# Shaping a nanobody against archease

The target, the protein archease: MKFKFIEHTADVGVEAYGKNIEETFANVALGLFEIMSNTKKIKDTKMYKIKIKSENIESLLYDFLEKFLIIHDIENAVFTRVDVKKITEKDGFVLEAIAFGEEFNPKKHESRSGVKAVTYMNMSIKKENNKYRINVILDI

The starting nanobody: QVQLVESGGGLVQPGGRLRLSCAASGFTFSVFFMQWYRQSPGTERELVAAITDDGDLTDYGDSVKGRFTISRDNAKTTVYLEMNSLKPEDTATYYCSANFDGVQYWGRGTQVTVSS

Structure prediction before any mutation:
């Protein structure tokens, strides 16, 4: 055998915590934002309205995180924070949030690896002792 | 021609109240998200309050939560900031901002001074 291909996986796991599901979703998203760039150097001069409807809580998390990847790709955006206002369960799930950031500027912002995709791999949304924990694996 | 014109600033005592207005023209106001920012000399501009295009969602900076209220009137193309329980730390130039689909507009600002 003269050579072989080896699998090279550029994955990162985010584990996030919160006192309610909305806070925990926001904290997962903050992990995503930090992978994309240093959130402390990102101003909150642009506002994004986020509304997601999904069939279950896992797909809601997936669609919520993917929304930021879509906005990043379309508007060259980086994000500093998000406030998840409510997650409502009625015939599926609806999430409403407001996010803040700005257009990426290489003179101001750190260029990091970025995120190619959100995955369902080992995705976990658990409630233990009135606290929430979310695990998600991101393909970078 | 796009314009955002802030008014209602001034000098007020600690614990006082003010109402800021931002009159908008030259763009389709009802599809824009609206914000108030503030900046003191030597500091970075910081978010005070934000409101979505139809007013269904609002957000506030931590230092003003519970004291300030943002609202909008799409028929009058105006956004408001009701400021209660004012503190010396609220002294700043207040700017109206509008954004939609990658477009951002800024007003020229109005001064709020909270002093004994």
């Amino acid at each position: 055998m003269k050579f072989k291909f080896i699998e090279h996986t550029a994955d990162v796991g985010v584990e996030a915590y919160g006192k309610n599901i909305e806070e925990t979703f926001a904290n997962v998203a903050l992990g995503l934002f930090e992978i994309m760039s240093n959130t402390k150097k990102i101003k909150d001069t642009k506002m994004y309205k986020i509304k997601i409807k999904s069939e279950n809580i896992e797909s809601l998390l997936y669609d919520f995180l993917e929304k930021f990847l879509i906005i990043h790709d379309i508007e060259n955006a980086v994000f500093t924070r998000v406030d998840v206002k409510k997650i409502t369960e009625k015939d599926g799930f609806v999430l409403e949030a407001i996010a803040f950031g700005e257009e990426f500027n290489p003179k101001k912002h750190e260029s990091r690896s970025g995120v190619k995709a959100v995955t369902y791999m080992n995705m976990s949304i658990k409630k233990e002792n009135n606290k929430y924990r979310i695990n998600v694996i991101l393909d970078i | 021609q796009v314009q955002l014109v802030e008014s209602g600033g001034g000098l007020v005592q600690p614990g006082g109240r003010l109402r800021l207005s931002c009159a908008a023209s030259g763009f389709t106001f009802s599809v824009f998200f609206m914000q108030w920012y503030r900046q003191s000399p030597g500091t970075e501009r910081e978010l005070v309050a934000a409101i979505t295009d139809d007013g269904d969602l609002t957000d506030y900076g931590d230092s003003v939560k519970g004291r300030f209220t943002i609202s909008r009137d799409n028929a009058k193309t105006t956004v408001y900031l009701e400021m209660n329980s004012l503190k010396p730390e609220d002294t700043a130039t207040y700017y109206c901002s509008a954004n939609f689909d990658g477009v951002q507009y800024w007003g020229r600002g109005t001064q709020v001074t909270v002093s004994s």

The site lay mostly on archease's strands. Target Met47 and Phe100 offered nonpolar surface, while Lys49, Arg81, Asp83, Lys85 and Glu96 supplied charges. The nanobody met them with its three binding loops (CDRs) and part of its framework. Numbering is sequential along each chain, without an antibody scheme.

Every structure and outcome here was computed rather than measured, with each variant judged against the baseline, the best design so far.

## 1. Asp56→Lys

Carrying Asp56→Lys, the binder was predicted to bind worse than the starting design. This CDR2 aspartate had formed a salt bridge with target Lys49, though near the like-charged Glu96. The variant had no reliable pose, but reversing the charge plausibly turned attraction to Lys49 into repulsion.

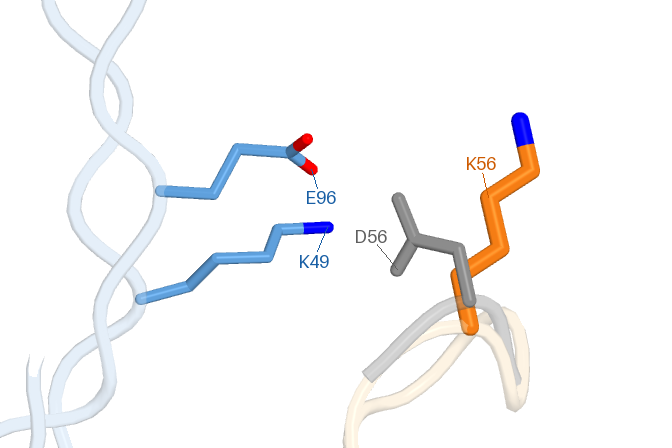
Asp56→Lys by target Lys49 and Glu96, with the old side chain gray, the new one orange and target residues blue. Only one of the repeated predictions is pictured each time, with dashes for its possible hydrogen bonds; the text counts only contacts that most of the models share.

## 2. Phe33→Tyr + Leu57→His + Asp59→Glu

This variant was a far worse predicted binder than the baseline. Phe33 in CDR1 had rested against target Met47, Tyr48 and Lys49. In CDR2, Leu57 had touched target Lys85, Glu96 and Ile98, and Asp59 had paired with Arg81 and Lys85. The complex could not be modelled reliably, leaving the cause open.

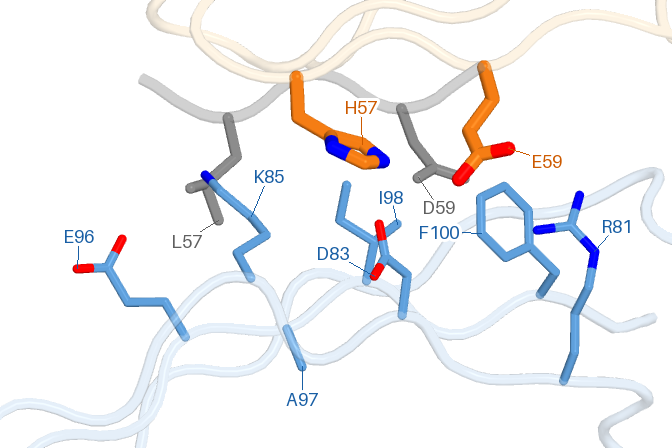
Asp59→Glu and Leu57→His near target Arg81, Lys85 and Ile98.

## 3. Phe33→Leu + Ala50→Asp + Gly102→Phe

Computed affinity fell far below the baseline's, and no dependable pose emerged. Ala50 in CDR2 had sat against target Met47 and Phe100, awkward neighbors for a charge. Losing the ring at 33 may also have hurt, as may adding one where CDR3's Gly102 had only grazed target Lys46 and Glu75.

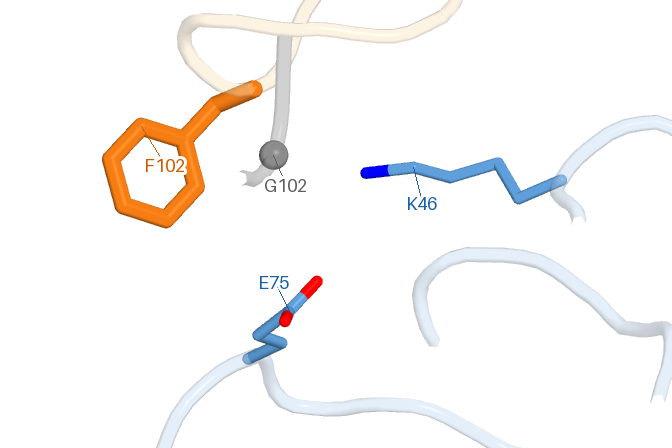
Gly102→Phe by target Lys46 and Glu75, with the variant overlaid on the earlier design's pose.

## 4. Phe100→His + Gly102→His

The binder with these CDR3 substitutions was a stronger predicted hit and became the baseline. His102 packed against target Glu75, perhaps a suitable partner for a polar ring, while binder position 100 made no lasting contact before or after. Binder Asp101 gained a backbone hydrogen bond to target Lys46, and Leu57 reached Lys49, though Asp59 lost its packing against Asp83. Neither histidine was tested alone.

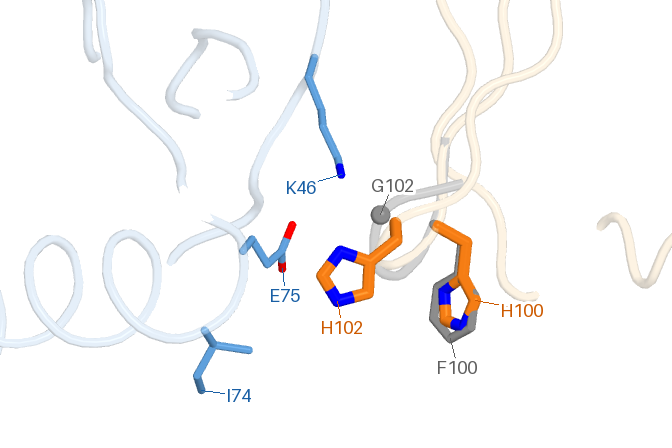
Gly102→His and Phe100→His near target Lys46, Ile74 and Glu75.

## 5. Asp53→Glu + Leu57→Gln + Asp101→Glu

With these substitutions, the modelled binder gripped archease less well. Glu53 in CDR2 formed a salt bridge with target Lys49, which Asp53 only brushed in this baseline, and Glu101 avoided the like charge of target Glu75. Gln57 hydrogen-bonded to target Glu96 but lost leucine's packing against Lys49 and Glu96. That loss may have outweighed the polar gains.

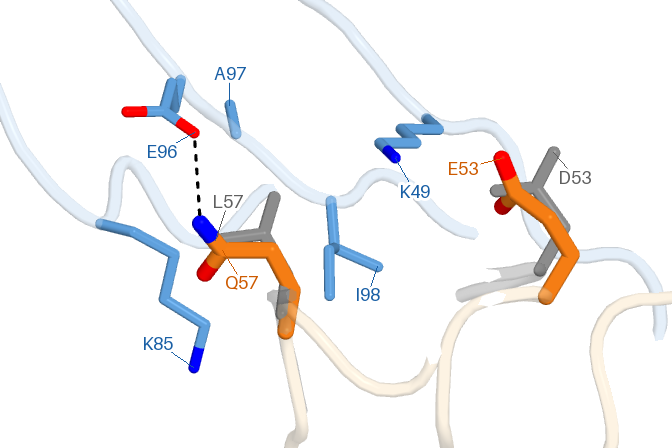
Leu57→Gln and Asp53→Glu near target Lys49, Glu96 and Ile98.

## 6. Phe33→Glu + Asp54→Leu + Asp59→Val

Carrying this trio, the binder was severely impaired in predicted binding and lacked a trustworthy pose. The substitutions put a charge beside target Met47 and removed the acids that had paired with target Lys49 (Asp54) and with Arg81 and Lys85 (Asp59). Any could have contributed.

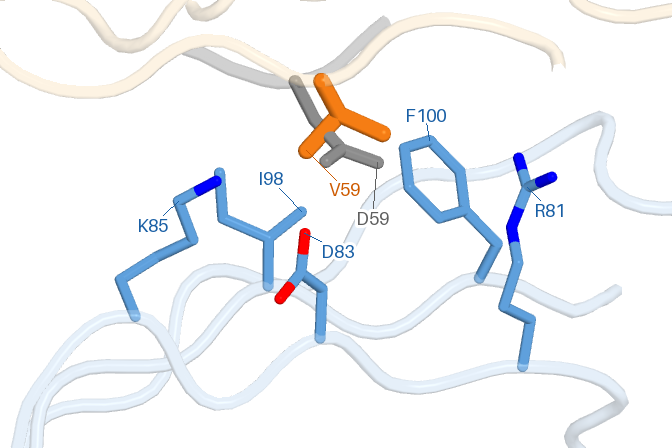
Asp59→Val near target Arg81, Asp83 and Lys85.

## 7. Ala50→Arg + Leu57→Trp + Asn99→Phe

This variant was expected to bind far worse than the baseline. All three side chains grew, and phenylalanine could not replace the hydrogen bond from CDR3's Asn99 to the backbone of target Met47. Crowding seemed plausible, though there was no reliable pose to confirm it.

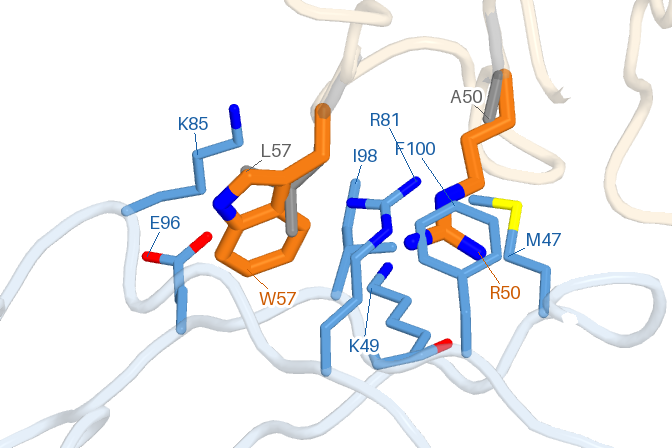
Leu57→Trp and Ala50→Arg near target Met47, Ile98 and Phe100, with the variant overlaid on the earlier design's pose.

## 8. Gln104→Asn

Predicted affinity for Gln104→Asn was lower than the baseline's. Both amides at this CDR3 position hydrogen-bonded to the backbone of target Thr45, so the contacts did not explain the drop. The shorter side chain may have reached less comfortably.

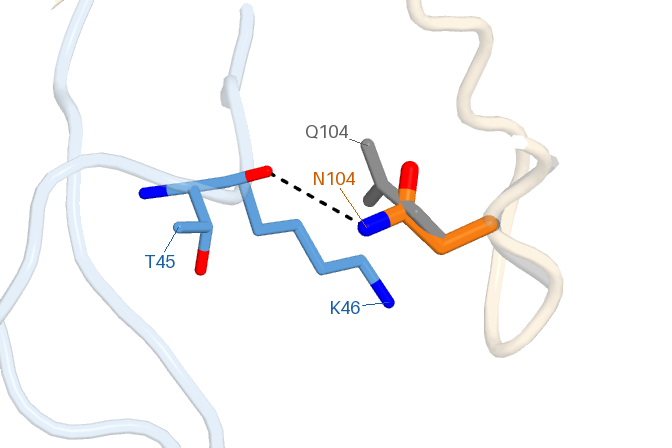
Gln104→Asn beside target Thr45 and Lys46.

## 9. Thr58→Ser

The binder with Thr58→Ser was a comparable predicted hit, and the baseline stayed. This CDR2 residue bonded to target Lys85 through its backbone either way, which probably made the methyl group dispensable. Neighboring Asp59 traded packing against target Phe100 for Asp83.

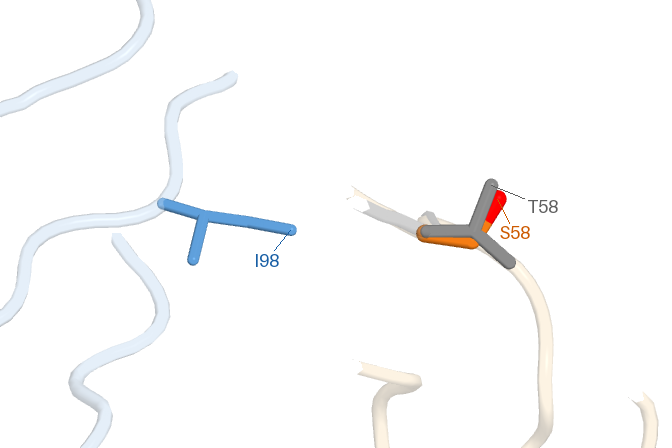
Thr58→Ser near target Ile98.

## 10. Phe33→Asn + Gln104→Asn

With this pair, the modelled grip weakened. Asn33 touched target Met47 and hydrogen-bonded to its backbone, but gave up Tyr48 and Lys49. Binder Asp56 and Leu57 also lost Lys49, while Thr52 gained Ile98. Asn104 no longer held target Thr45 and, having hurt alone, might have accounted for the decline.

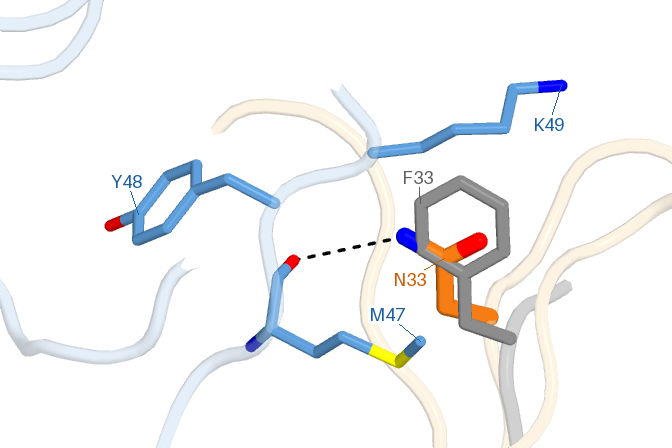
Phe33→Asn beside target Met47, Tyr48 and Lys49.

## 11. Phe33→Leu + Thr52→Glu

Carrying these two substitutions, the binder was predicted to bind far worse, with no credible pose. Both original residues had packed against target Lys49. Leucine offered no flat ring, and glutamate added charge to a CDR2 already holding Asp53, Asp54 and Asp56, so either might have upset the fit.

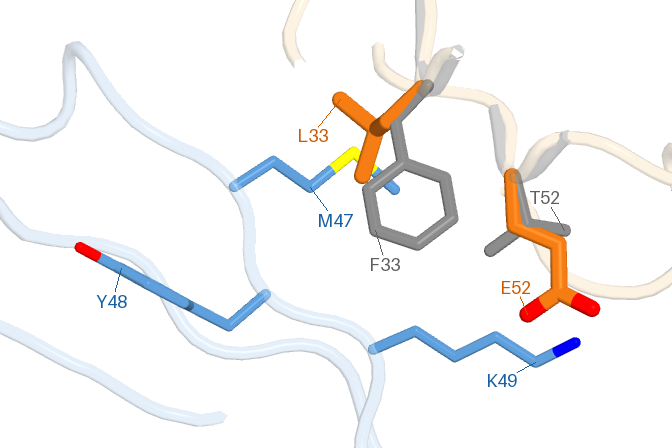
Phe33→Leu and Thr52→Glu near target Met47, Tyr48 and Lys49, with the variant overlaid on the earlier design's pose.

## 12. Phe33→Tyr

The Phe33→Tyr variant was about as good a predicted binder as the baseline, which was retained. Tyrosine preserved the ring's contacts with target Met47, Tyr48 and Lys49, though binder Asp59 slipped off target Phe100. This suggested that trial 2 had suffered mainly from its CDR2 changes.

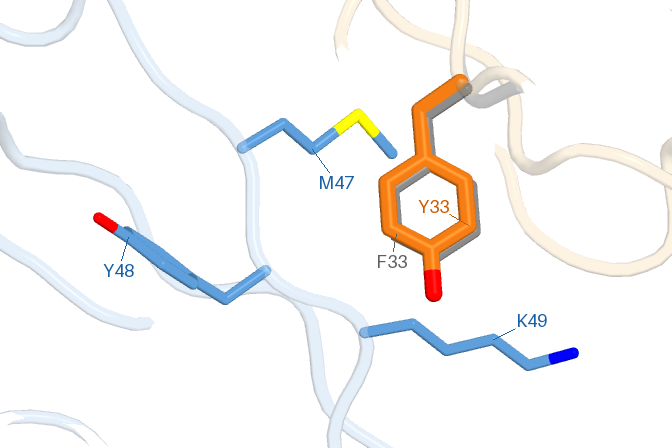
Phe33→Tyr against target Met47, Tyr48 and Lys49.

## 13. Phe33→Asn + Asp101→Glu

Computed affinity was about the same, so neither substitution was kept. Asn33 again bonded to the backbone of target Met47, and binder Asp56 and Leu57 again lost Lys49. Glu101 kept the backbone bond to target Lys46 without aspartate's closeness to Glu75. A ring at 33 was apparently not essential, although gains and losses may have cancelled.

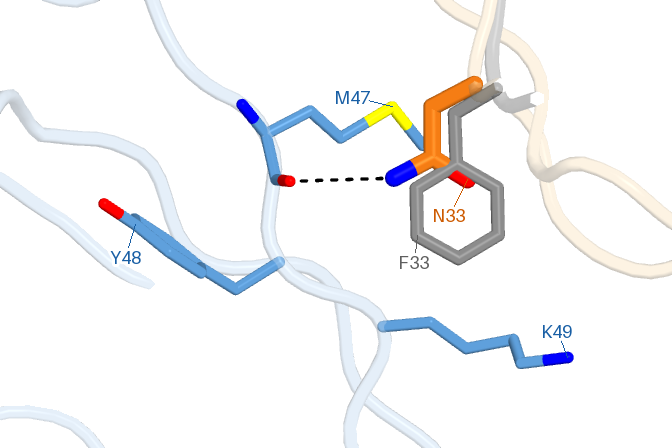
Phe33→Asn near target Met47, Tyr48 and Lys49.

## 14. Asp59→Ser + Asp101→Glu + Val103→Ser

The binder with this set was a stronger predicted hit, and all three substitutions joined the baseline. Ser59 gave up the salt bridges to target Arg81 and Lys85 but replaced a like-charge encounter with Asp83 by a hydrogen bond. Glu101 again avoided target Glu75, and CDR3 position 103 made no steady contact in either form. Binder Thr52 gained target Ile98, and Asn99 gained Lys46. Reduced repulsion may have helped, but no substitution was isolated.

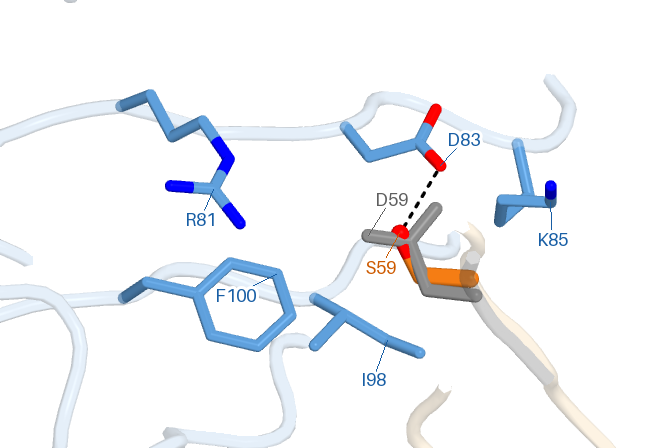
Asp59→Ser among target Arg81, Asp83, Lys85 and Phe100.

## 15. Ala50→Gly

With Ala50→Gly, the modelled binder held archease better and became the baseline. Alanine had packed against target Met47 and Phe100, whereas glycine hardly touched even Met47. Binder Ser59, however, gained contact with target Ile98. Removing the methyl may have let CDR2 settle closer, consistent with the poor showing of variants carrying aspartate or arginine here.

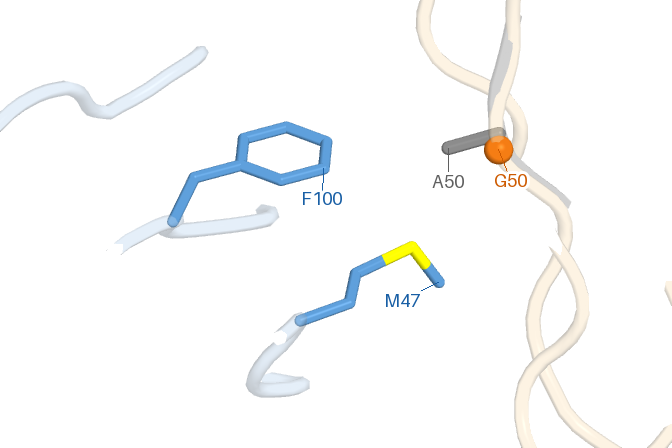
Ala50→Gly by target Met47 and Phe100.

## 16. Ser59→Arg

Carrying Ser59→Arg, the binder fell far behind the baseline in predicted binding. Arginine still touched target Asp83 and Phe100, but lost serine's hydrogen bond to Asp83 and its contact with Ile98. It also brought positive charge close to target Arg81, so both size and repulsion probably counted against it.

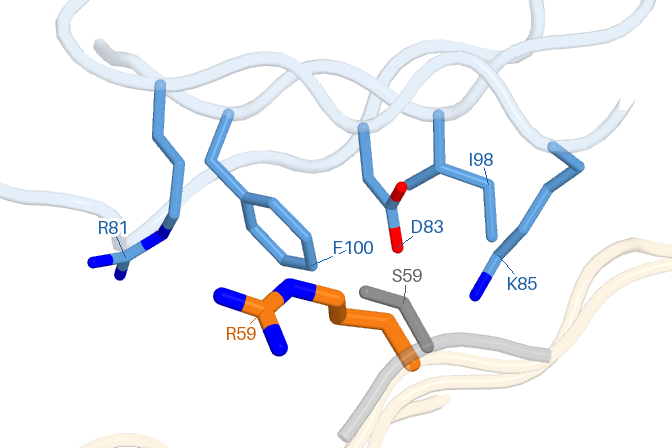
Ser59→Arg among target Arg81, Asp83, Ile98 and Phe100.

## What archease wants from a binder

The best design came from trial 15 and carried Ala50→Gly + Asp59→Ser + Phe100→His + Gly102→His + Asp101→Glu + Val103→Ser. It had a confidently modelled interface and far better predicted binding than the start.

Its sequence: QVQLVESGGGLVQPGGRLRLSCAASGFTFSVFFMQWYRQSPGTERELVAGITDDGDLTSYGDSVKGRFTISRDNAKTTVYLEMNSLKPEDTATYYCSANHEHSQYWGRGTQVTVSS

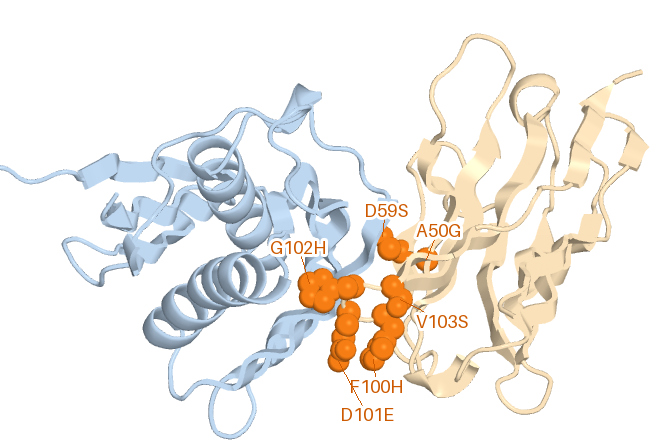
The final complex, with the target pale blue, the binder pale orange and side chains that differ from the start as orange spheres.

The predictions favored phenylalanine or tyrosine at binder position 33, over target Met47, Tyr48 and Lys49. Around Lys49, the best design kept Thr52 and Leu57 for packing and Asp53, Asp54 and Asp56 for salt bridges. Position 50 did best as glycine, and position 59 as a small, neutral hydrogen-bonder facing target Asp83.

In CDR3, the favored arrangement had Asn99 and Gln104 bonding to the backbone of target Met47 and Thr45, Glu101 holding Lys46 through a backbone bond, and His102 against Glu75. Framework residues Tyr37, Glu44 and Leu47 also made contacts but were never varied.

The clearest things to avoid were positive charge at binder positions 56 or 59 and a shorter amide at 104. Large or charged residues at 50, glutamate at 52 and replacements for Leu57 also fared poorly in the predictions, though only ever alongside other substitutions.